Scientist: The target is the archaeal UPF0215 protein HA245_08725, or possibly one domain of it, and the binder is a 63-residue minibinder.

Target sequence: MKSEIRIIGFDDCPFDKFNDKEVKIIGTIFRGGKSLDGVVSTIIAIDGIDATEKLSSLIQTTKFRPQLQAILLDGITMGGFNVIDIHVLAKTTNLPVIVVMRNLPDFQKIKNALTKLEMNDRFALMEKAGIPIKHNNIYFQCAAISKDEAKAILSLTTIHADIPEPIRIAHLIAAGITKGESSGDA

Starting binder: MSSLYNFFMSSSKSEYPNLSALEKEGDNPQFLKDLKELRKLRKAGDREGIRKLKKEAEKYYKK

In silico complex, binder last:
Amino acid sequence: MKSEIRIIGFDDCPFDKFNDKEVKIIGTIFRGGKSLDGVVSTIIAIDGIDATEKLSSLIQTTKFRPQLQAILLDGITMGGFNVIDIHVLAKTTNLPVIVVMRNLPDFQKIKNALTKLEMNDRFALMEKAGIPIKHNNIYFQCAAISKDEAKAILSLTTIHADIPEPIRIAHLIAAGITKGESSGDA
Amino acid sequence: MSSLYNFFMSSSKSEYPNLSALEKEGDNPQFLKDLKELRKLRKAGDREGIRKLKKEAEKYYKK
């Protein structure tokens, strides 16, 4: 694994769960876990179905695309229940996708709740992403990449916290531009 | 405070632990009822309905 692998990490901005219709997603382009090369953004519908398409379009049209070698996502959901289809994202961008989460989800409880909310289509995307795999103090799902290679990317990009730098910095930027000041932890 | 309170009553500045709320409160009939109503009101653009729901949720969960 090259130490300067080009990685884009995504996190969504905070939003008003009662009144906002859209939310911004922040993407950060890193060389490994060390150098921030750029910041990109797009807008998705809160609780919508457009996150996969919007991320794919952003990645495919950015000037950074020729350098990118992997996509890191801070969780599989953005903007409430706008769930990313990581296999479609990987296919349309021709890049591996790694979803990072801090805790192992209780998928049976999530399934039961989403079924009662008539949102089975959203759960299907979570299930399609596969069983999360533990790595150090986090869990991950992946598309278009082996487990061992995903672990190598996660280890290379995790420097200052339990989560990779592209995600950590995307979170700080998202909080900073939305609230005027970052909240620290991603 | 319960995760239900955090989901409905915390400020708009807080992050959404979307899956965490469903894990913790997904079998709570009142949580699901309120969340379903909120989604319906947002889809309709019913700002007064949203304001009323938020106000009622504050009374219900804040004790």
């Amino acid at each position: 694994m090259k130490s300067e692998i080009r990685i884009i990490g995504f996190d969504d901005c905070p939003f008003d769960k009662f009144n906002d219709k859209e939310v911004k997603i922040i993407g950060t382009i890193f060389r490994g876990g060390k150098s921030l090369d750029g910041v990109v953004s797009t807008i998705i519908a809160i609780d919508g179905i457009d996150a996969t398409e919007k991320l794919s379009s952003l990645i495919q049209t950015t000037k950074f695309r020729p350098q990118l070698q992997a996509i890191l996502l801070d969780g599989i959901t953005m903007g409430g229940f706008n769930v990313i289809d990581i296999h479609v994202l990987a296919k349309t961008t021709n890049l591996p996708v790694i979803v990072v989460m801090r805790n192992l989800p209780d998928f049976q409880k999530i399934k039961n709740a989403l079924t009662k909310l008539e949102m089975n289509d959203r759960f299907a995307l979570m299930e399609k992403a596969g069983i999360p795999i533990k790595h150090n103090n986090i869990y991950f799902q992946c598309a278009a990449i082996s487990k061992d290679e995903a672990k190598a990317i996660l280890s290379l990009t995790t420097i200052h916290a339990d989560i990779p730098e592209p995600i950590r910095i995307a979170h700080l930027i998202a909080a900073g531009i939305t609230k005027g000041e970052s909240s620290g932890d991603a | 405070m319960s995760s239900l309170y955090n989901f409905f009553m915390s400020s708009s500045k807080s992050e959404y632990p979307n899956l965490s709320a469903l894990e913790k409160e997904g079998d709570n009939p009142q949580f699901l009822k309120d969340l379903k109503e909120l989604r319906k009101l947002r889809k309709a653009g019913d700002r007064e309905g949203i304001r009323k729901l938020k106000k009622e949720a504050e009374k219900y969960y804040k004790k």

What is the site like?

Colleague: It combines target loops bearing K17, F18, T77 and F81 with a helical surface that includes I110, A113, L114 and L117. The structures and outcomes here are all computed predictions, with no binding measured.

Scientist: The first step substitutes M9→F, L19→K and L32→N in the binder. What happens?

Colleague: Predicted binding is greatly reduced, and no reliable pose emerges. Binder L19 originally rests against target T77, I110 and M126, and binder L32 against target A113, K116 and L117, while binder M9 has no steady contact. Putting charged and polar groups on those largely hydrophobic patches is a plausible cause. The starting design stays.

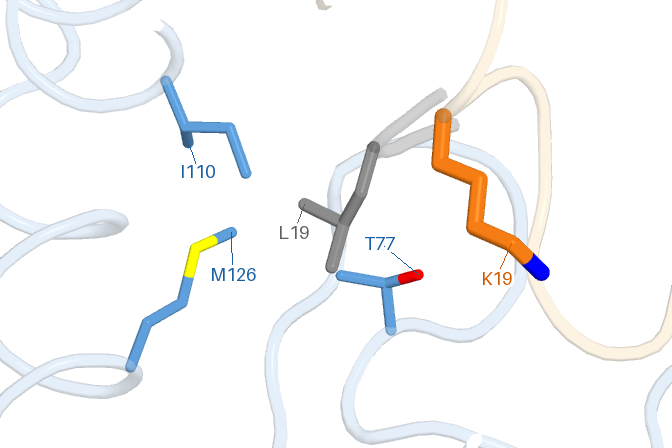
L19→K laid onto the earlier pose near target T77, I110 and M126, with the old side chain gray, the new one orange and target residues blue. Each close-up shows one of several predicted models, with close polar atoms joined by dashes; the discussion ignores those that don't recur across predictions.

Scientist: What about K36→E with R39→M?

Colleague: The pair comes out behind in the prediction and is dropped. At binder position 36, a salt bridge to target E118 becomes a meeting of two negative charges. That may outweigh the change at 39, where methionine removes a positive charge near target R122 and adds contact with target D47 and F81.

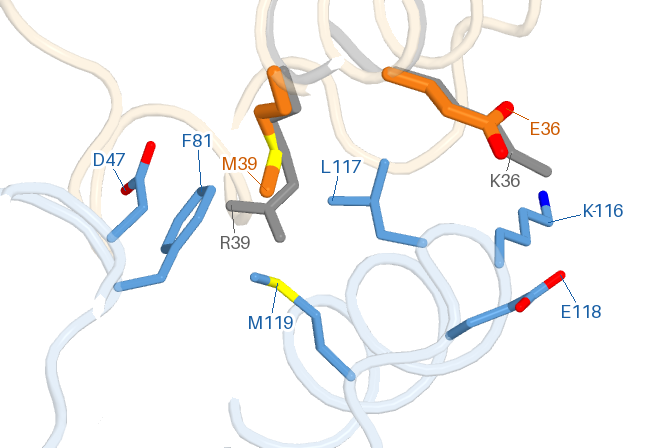
R39→M and K36→E with target D47, F81, E118 and M119.

Scientist: And L19→V with R42→T?

Colleague: Predicted binding is reduced and the pose is uncertain, so neither is kept. Valine has less reach toward target I110 and M126, and threonine is probably too short for the hydrogen bonds binder R42 makes to the backbone of target K17, F18 and D20. Either could matter.

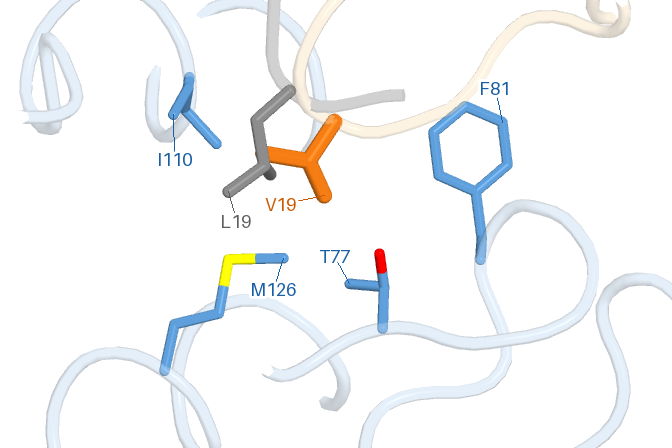
L19→V with target T77, F81, I110 and M126.

Scientist: How does K36→R do alone?

Colleague: Predicted binding is essentially unchanged, so lysine stays. Arginine trades the salt bridge with target E118 for a hydrogen bond to the target's K116 backbone, which suggests that particular bridge is replaceable.

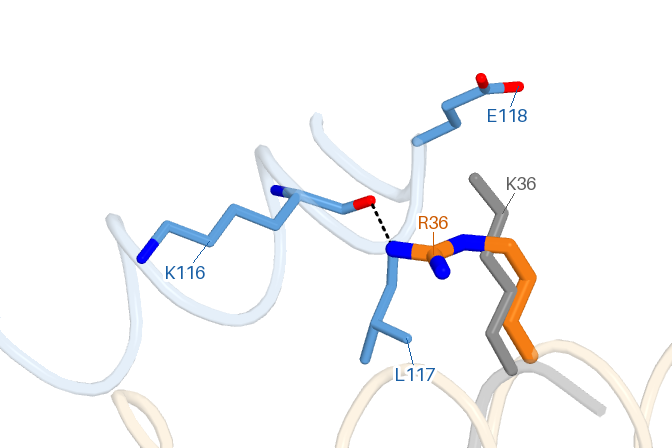
K36→R beside target K116, L117 and E118.

Scientist: What does L22→A do?

Colleague: It falls behind in the prediction and is discarded. Leucine touches target F81, I110, A113 and L114, whereas alanine reaches only F81. Binder L32 also loses target L117. This single substitution suggests the hydrophobic pocket needs filling.

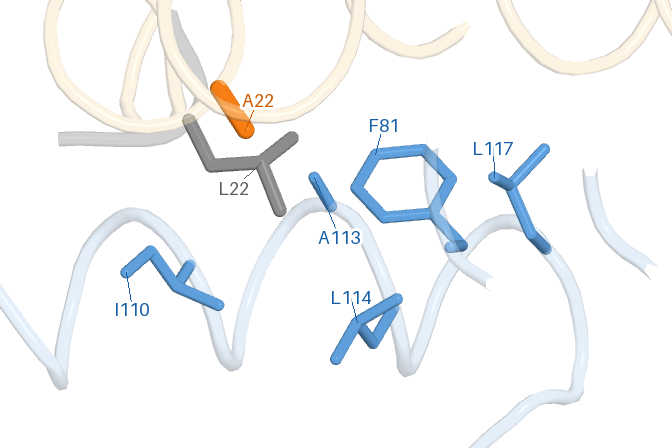
L22→A among target F81, I110, A113 and L114.

Scientist: How about E15→S with Y16→Q?

Colleague: Predicted binding is improved, making this the best design so far. Binder E15 has no steady contact, but serine sits against target T77 and hydrogen-bonds to its backbone. Glutamine gives up tyrosine's packing on target F15 and K17 and only brushes the target near G75 and R102. Binder L53 also gains target F18. The small polar serine may suit the loop, though credit can't be divided.

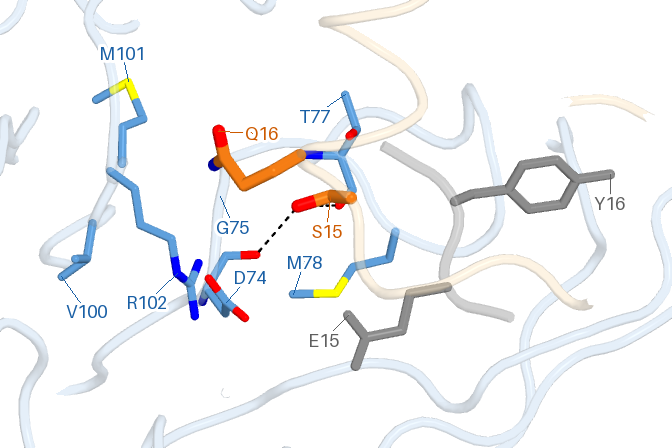
Y16→Q and E15→S near target G75, T77 and R102, with the old binder laid onto the new pose.

Scientist: Building on that, L35→F?

Colleague: It comes out ahead in the prediction and carries forward. Phenylalanine keeps leucine's contacts with target F81 and L117 and adds target D47, while binder F7 gains target F81. The larger ring probably fills this space more completely.

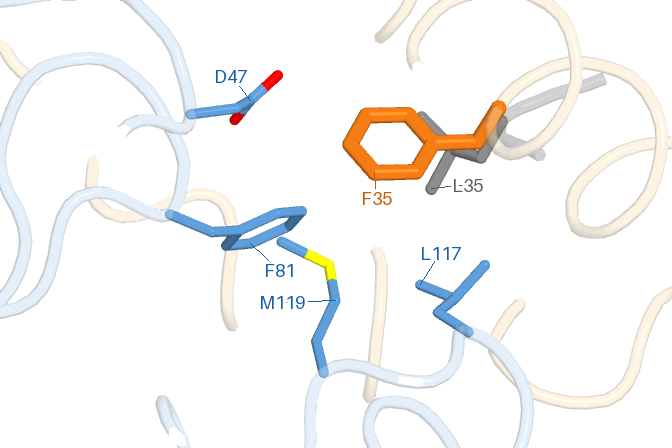
L35→F with target D47, F81, L117 and M119.

Scientist: And L53→Y?

Colleague: Predicted binding is reduced, so leucine stays. It lies against target F18, whereas tyrosine finds no steady contact. Other contacts rearrange, with binder L22 losing target I110. The bulkier, more polar ring may fit poorly here.

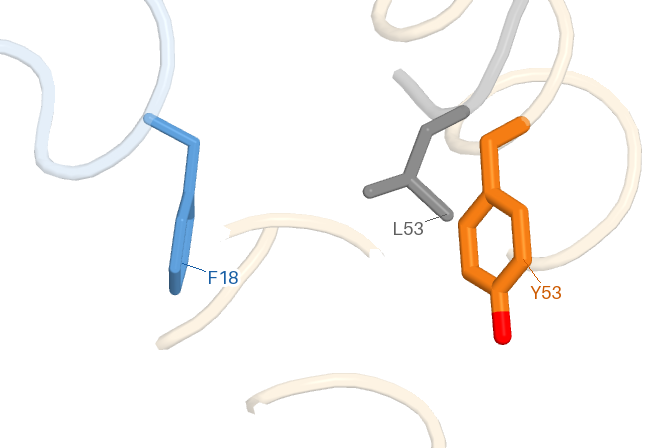
L53→Y beside target F18.

Scientist: What comes of N18→E with E23→K?

Colleague: The pair lands far behind in the prediction and is set aside. Glutamate at binder position 18 keeps target F81 and adds a hydrogen bond to the target's G80 backbone. Lysine at 23 loses both the hydrogen bond to the target's D106 backbone and contact with target I110. Those losses, or a new charge beside target F81, could be responsible.

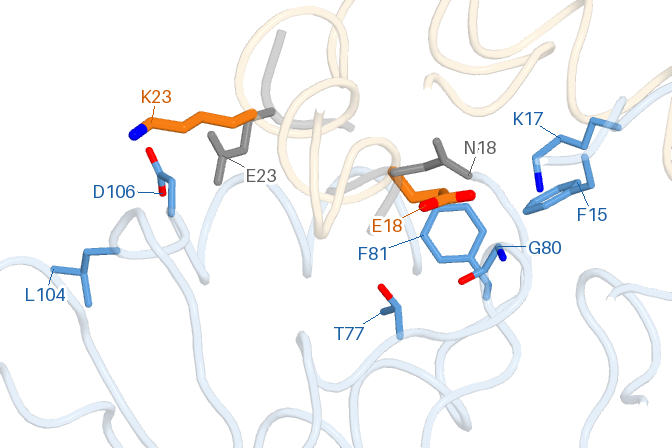
N18→E and E23→K with target G80, F81 and D106.

Scientist: What of K13→D, L19→I and L22→V?

Colleague: Predicted binding is reduced, and none is retained. Binder position 13 goes from glancing contact to a backbone hydrogen bond with target H171, and isoleucine keeps target I110 and M126 while adding T77. Valine, however, no longer reaches target L114. As with alanine, the pocket may be underfilled.

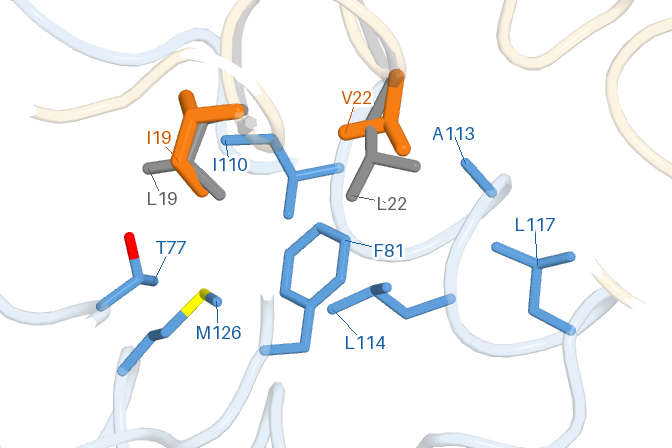
L22→V and L19→I with target T77, F81, I110, L114 and M126.

Scientist: And S11→P, P17→F and K36→L?

Colleague: These come out ahead in the prediction, giving a new best design so far. Proline, like serine, only grazes target P14 and F15, and phenylalanine gains a faint contact with target K17. Leucine keeps target L117 but loses lysine's hydrogen bond to the target's K116 backbone. Nearby, binder S12 gains a backbone hydrogen bond with target F15. Moving the proline might reshape the binder's loop favorably, but no substitution is isolated.

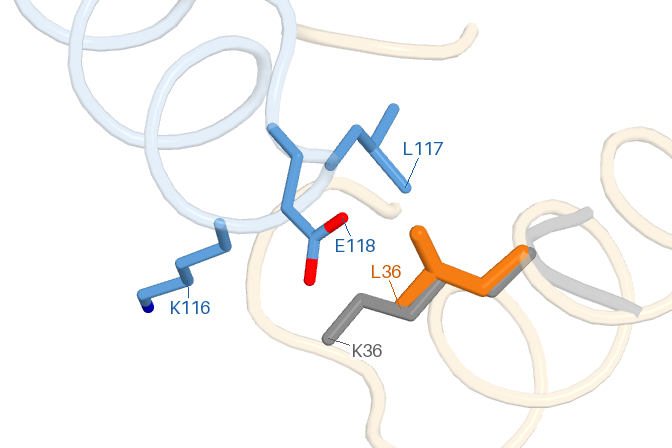
K36→L beside target K116, L117 and E118.

Scientist: How do F7→Y and L22→D fare?

Colleague: Predicted binding is sharply reduced, with no dependable pose, so both are dropped. Aspartate would put a charge into the hydrophobic pocket around target F81 and I110, making it the likelier cause. Tyrosine's added hydroxyl, where binder F7 meets target K17, could also contribute.

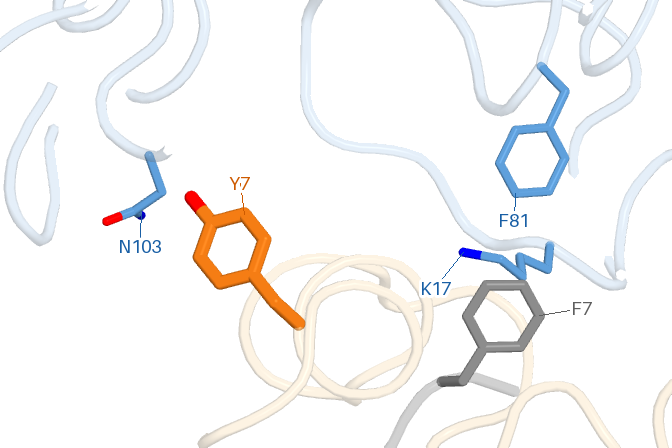
F7→Y laid onto the earlier pose near target K17, F81 and N103.

Scientist: What about P11→E with N18→M?

Colleague: This step comes out far behind in the prediction and isn't kept, although glutamate gains a salt bridge with target K179. Methionine packs against target K17, G80 and F81 but loses asparagine's hydrogen bond to K17. Binder R42 also loses its salt bridge with target D47. Losing that hydrogen bond or the proline may hurt.

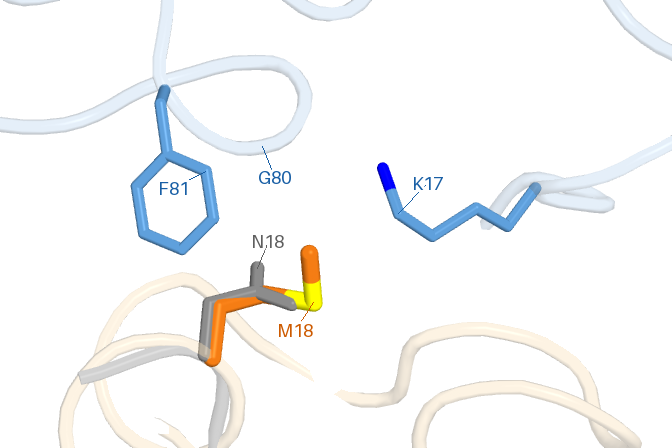
N18→M with target K17, G80 and F81.

Scientist: And F8→Y with F31→W?

Colleague: Predicted binding is much reduced, so both phenylalanines stay. Binder position 8 moves from target F18 to K17, and tryptophan at 31 adds target F81 and A113 to its L117 contact. The pose shifts, breaking the hydrogen bonds from binder S12 to target F15 and binder S15 to target T77. The extra bulk may displace the binder.

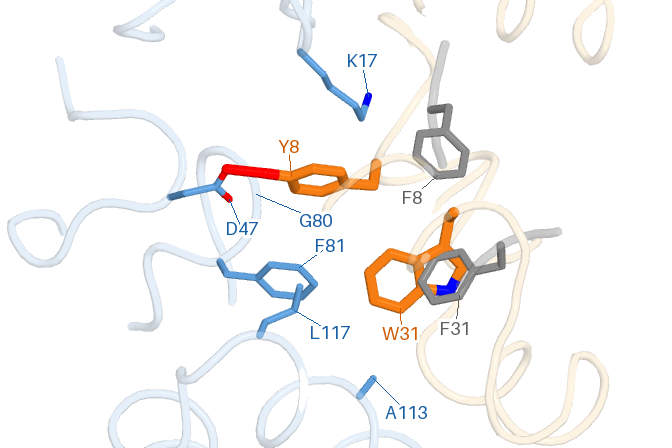
F8→Y and F31→W near target K17, F81, A113 and L117, with the old binder laid onto the new pose.

Scientist: What happens with L36→K and Y60→R?

Colleague: Predicted binding is improved, and both are kept. The restored lysine regains its hydrogen bond to the target's K116 backbone while still touching target L117. Binder position 60 has no steady contact before or after, so contacts can't explain any part it plays.

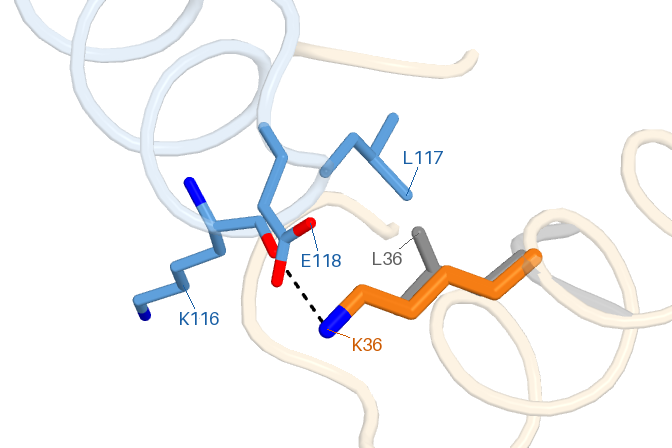
L36→K beside target K116, L117 and E118.

Scientist: Which design is best overall?

Colleague: That one, which comes out far ahead of the start in the prediction, with a confidently modelled interface. It carries S11→P, E15→S, Y16→Q, P17→F, L35→F and Y60→R.

Final binder: MSSLYNFFMSPSKSSQFNLSALEKEGDNPQFLKDFKELRKLRKAGDREGIRKLKKEAEKRYKK

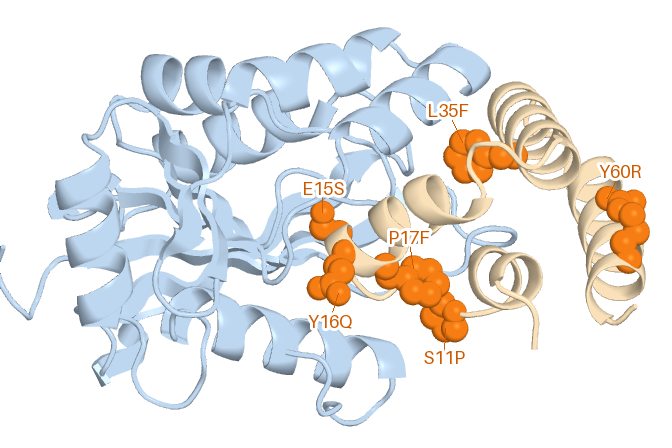
The final complex, with the target pale blue, the binder pale orange and side chains that differ from the start as orange spheres.

Scientist: So what does this target want from a binder?

Colleague: The predictions favor hydrophobic side chains fitted to the surface formed by target F81, I110, L114, L117 and M126: leucine at binder positions 19, 22 and 32, and phenylalanine at 35. They also favor enclosing target F18 with binder F8, M9, L38, I50, L53 and K54. The clearest evidence is for L22, F35 and L53, each changed alone.

Around that core, the favored design makes hydrogen bonds from binder S12 to target F15, S15 to target T77, N18 and R42 to target K17, and E23 to target D106. Binder position 36 accepts lysine or arginine. The predictions argue against shrinking or charging binder positions 19 and 22, placing an acid beside target E118, using tyrosine at 53, or gaining contacts at the cost of the hydrogen bonds to the target's loops.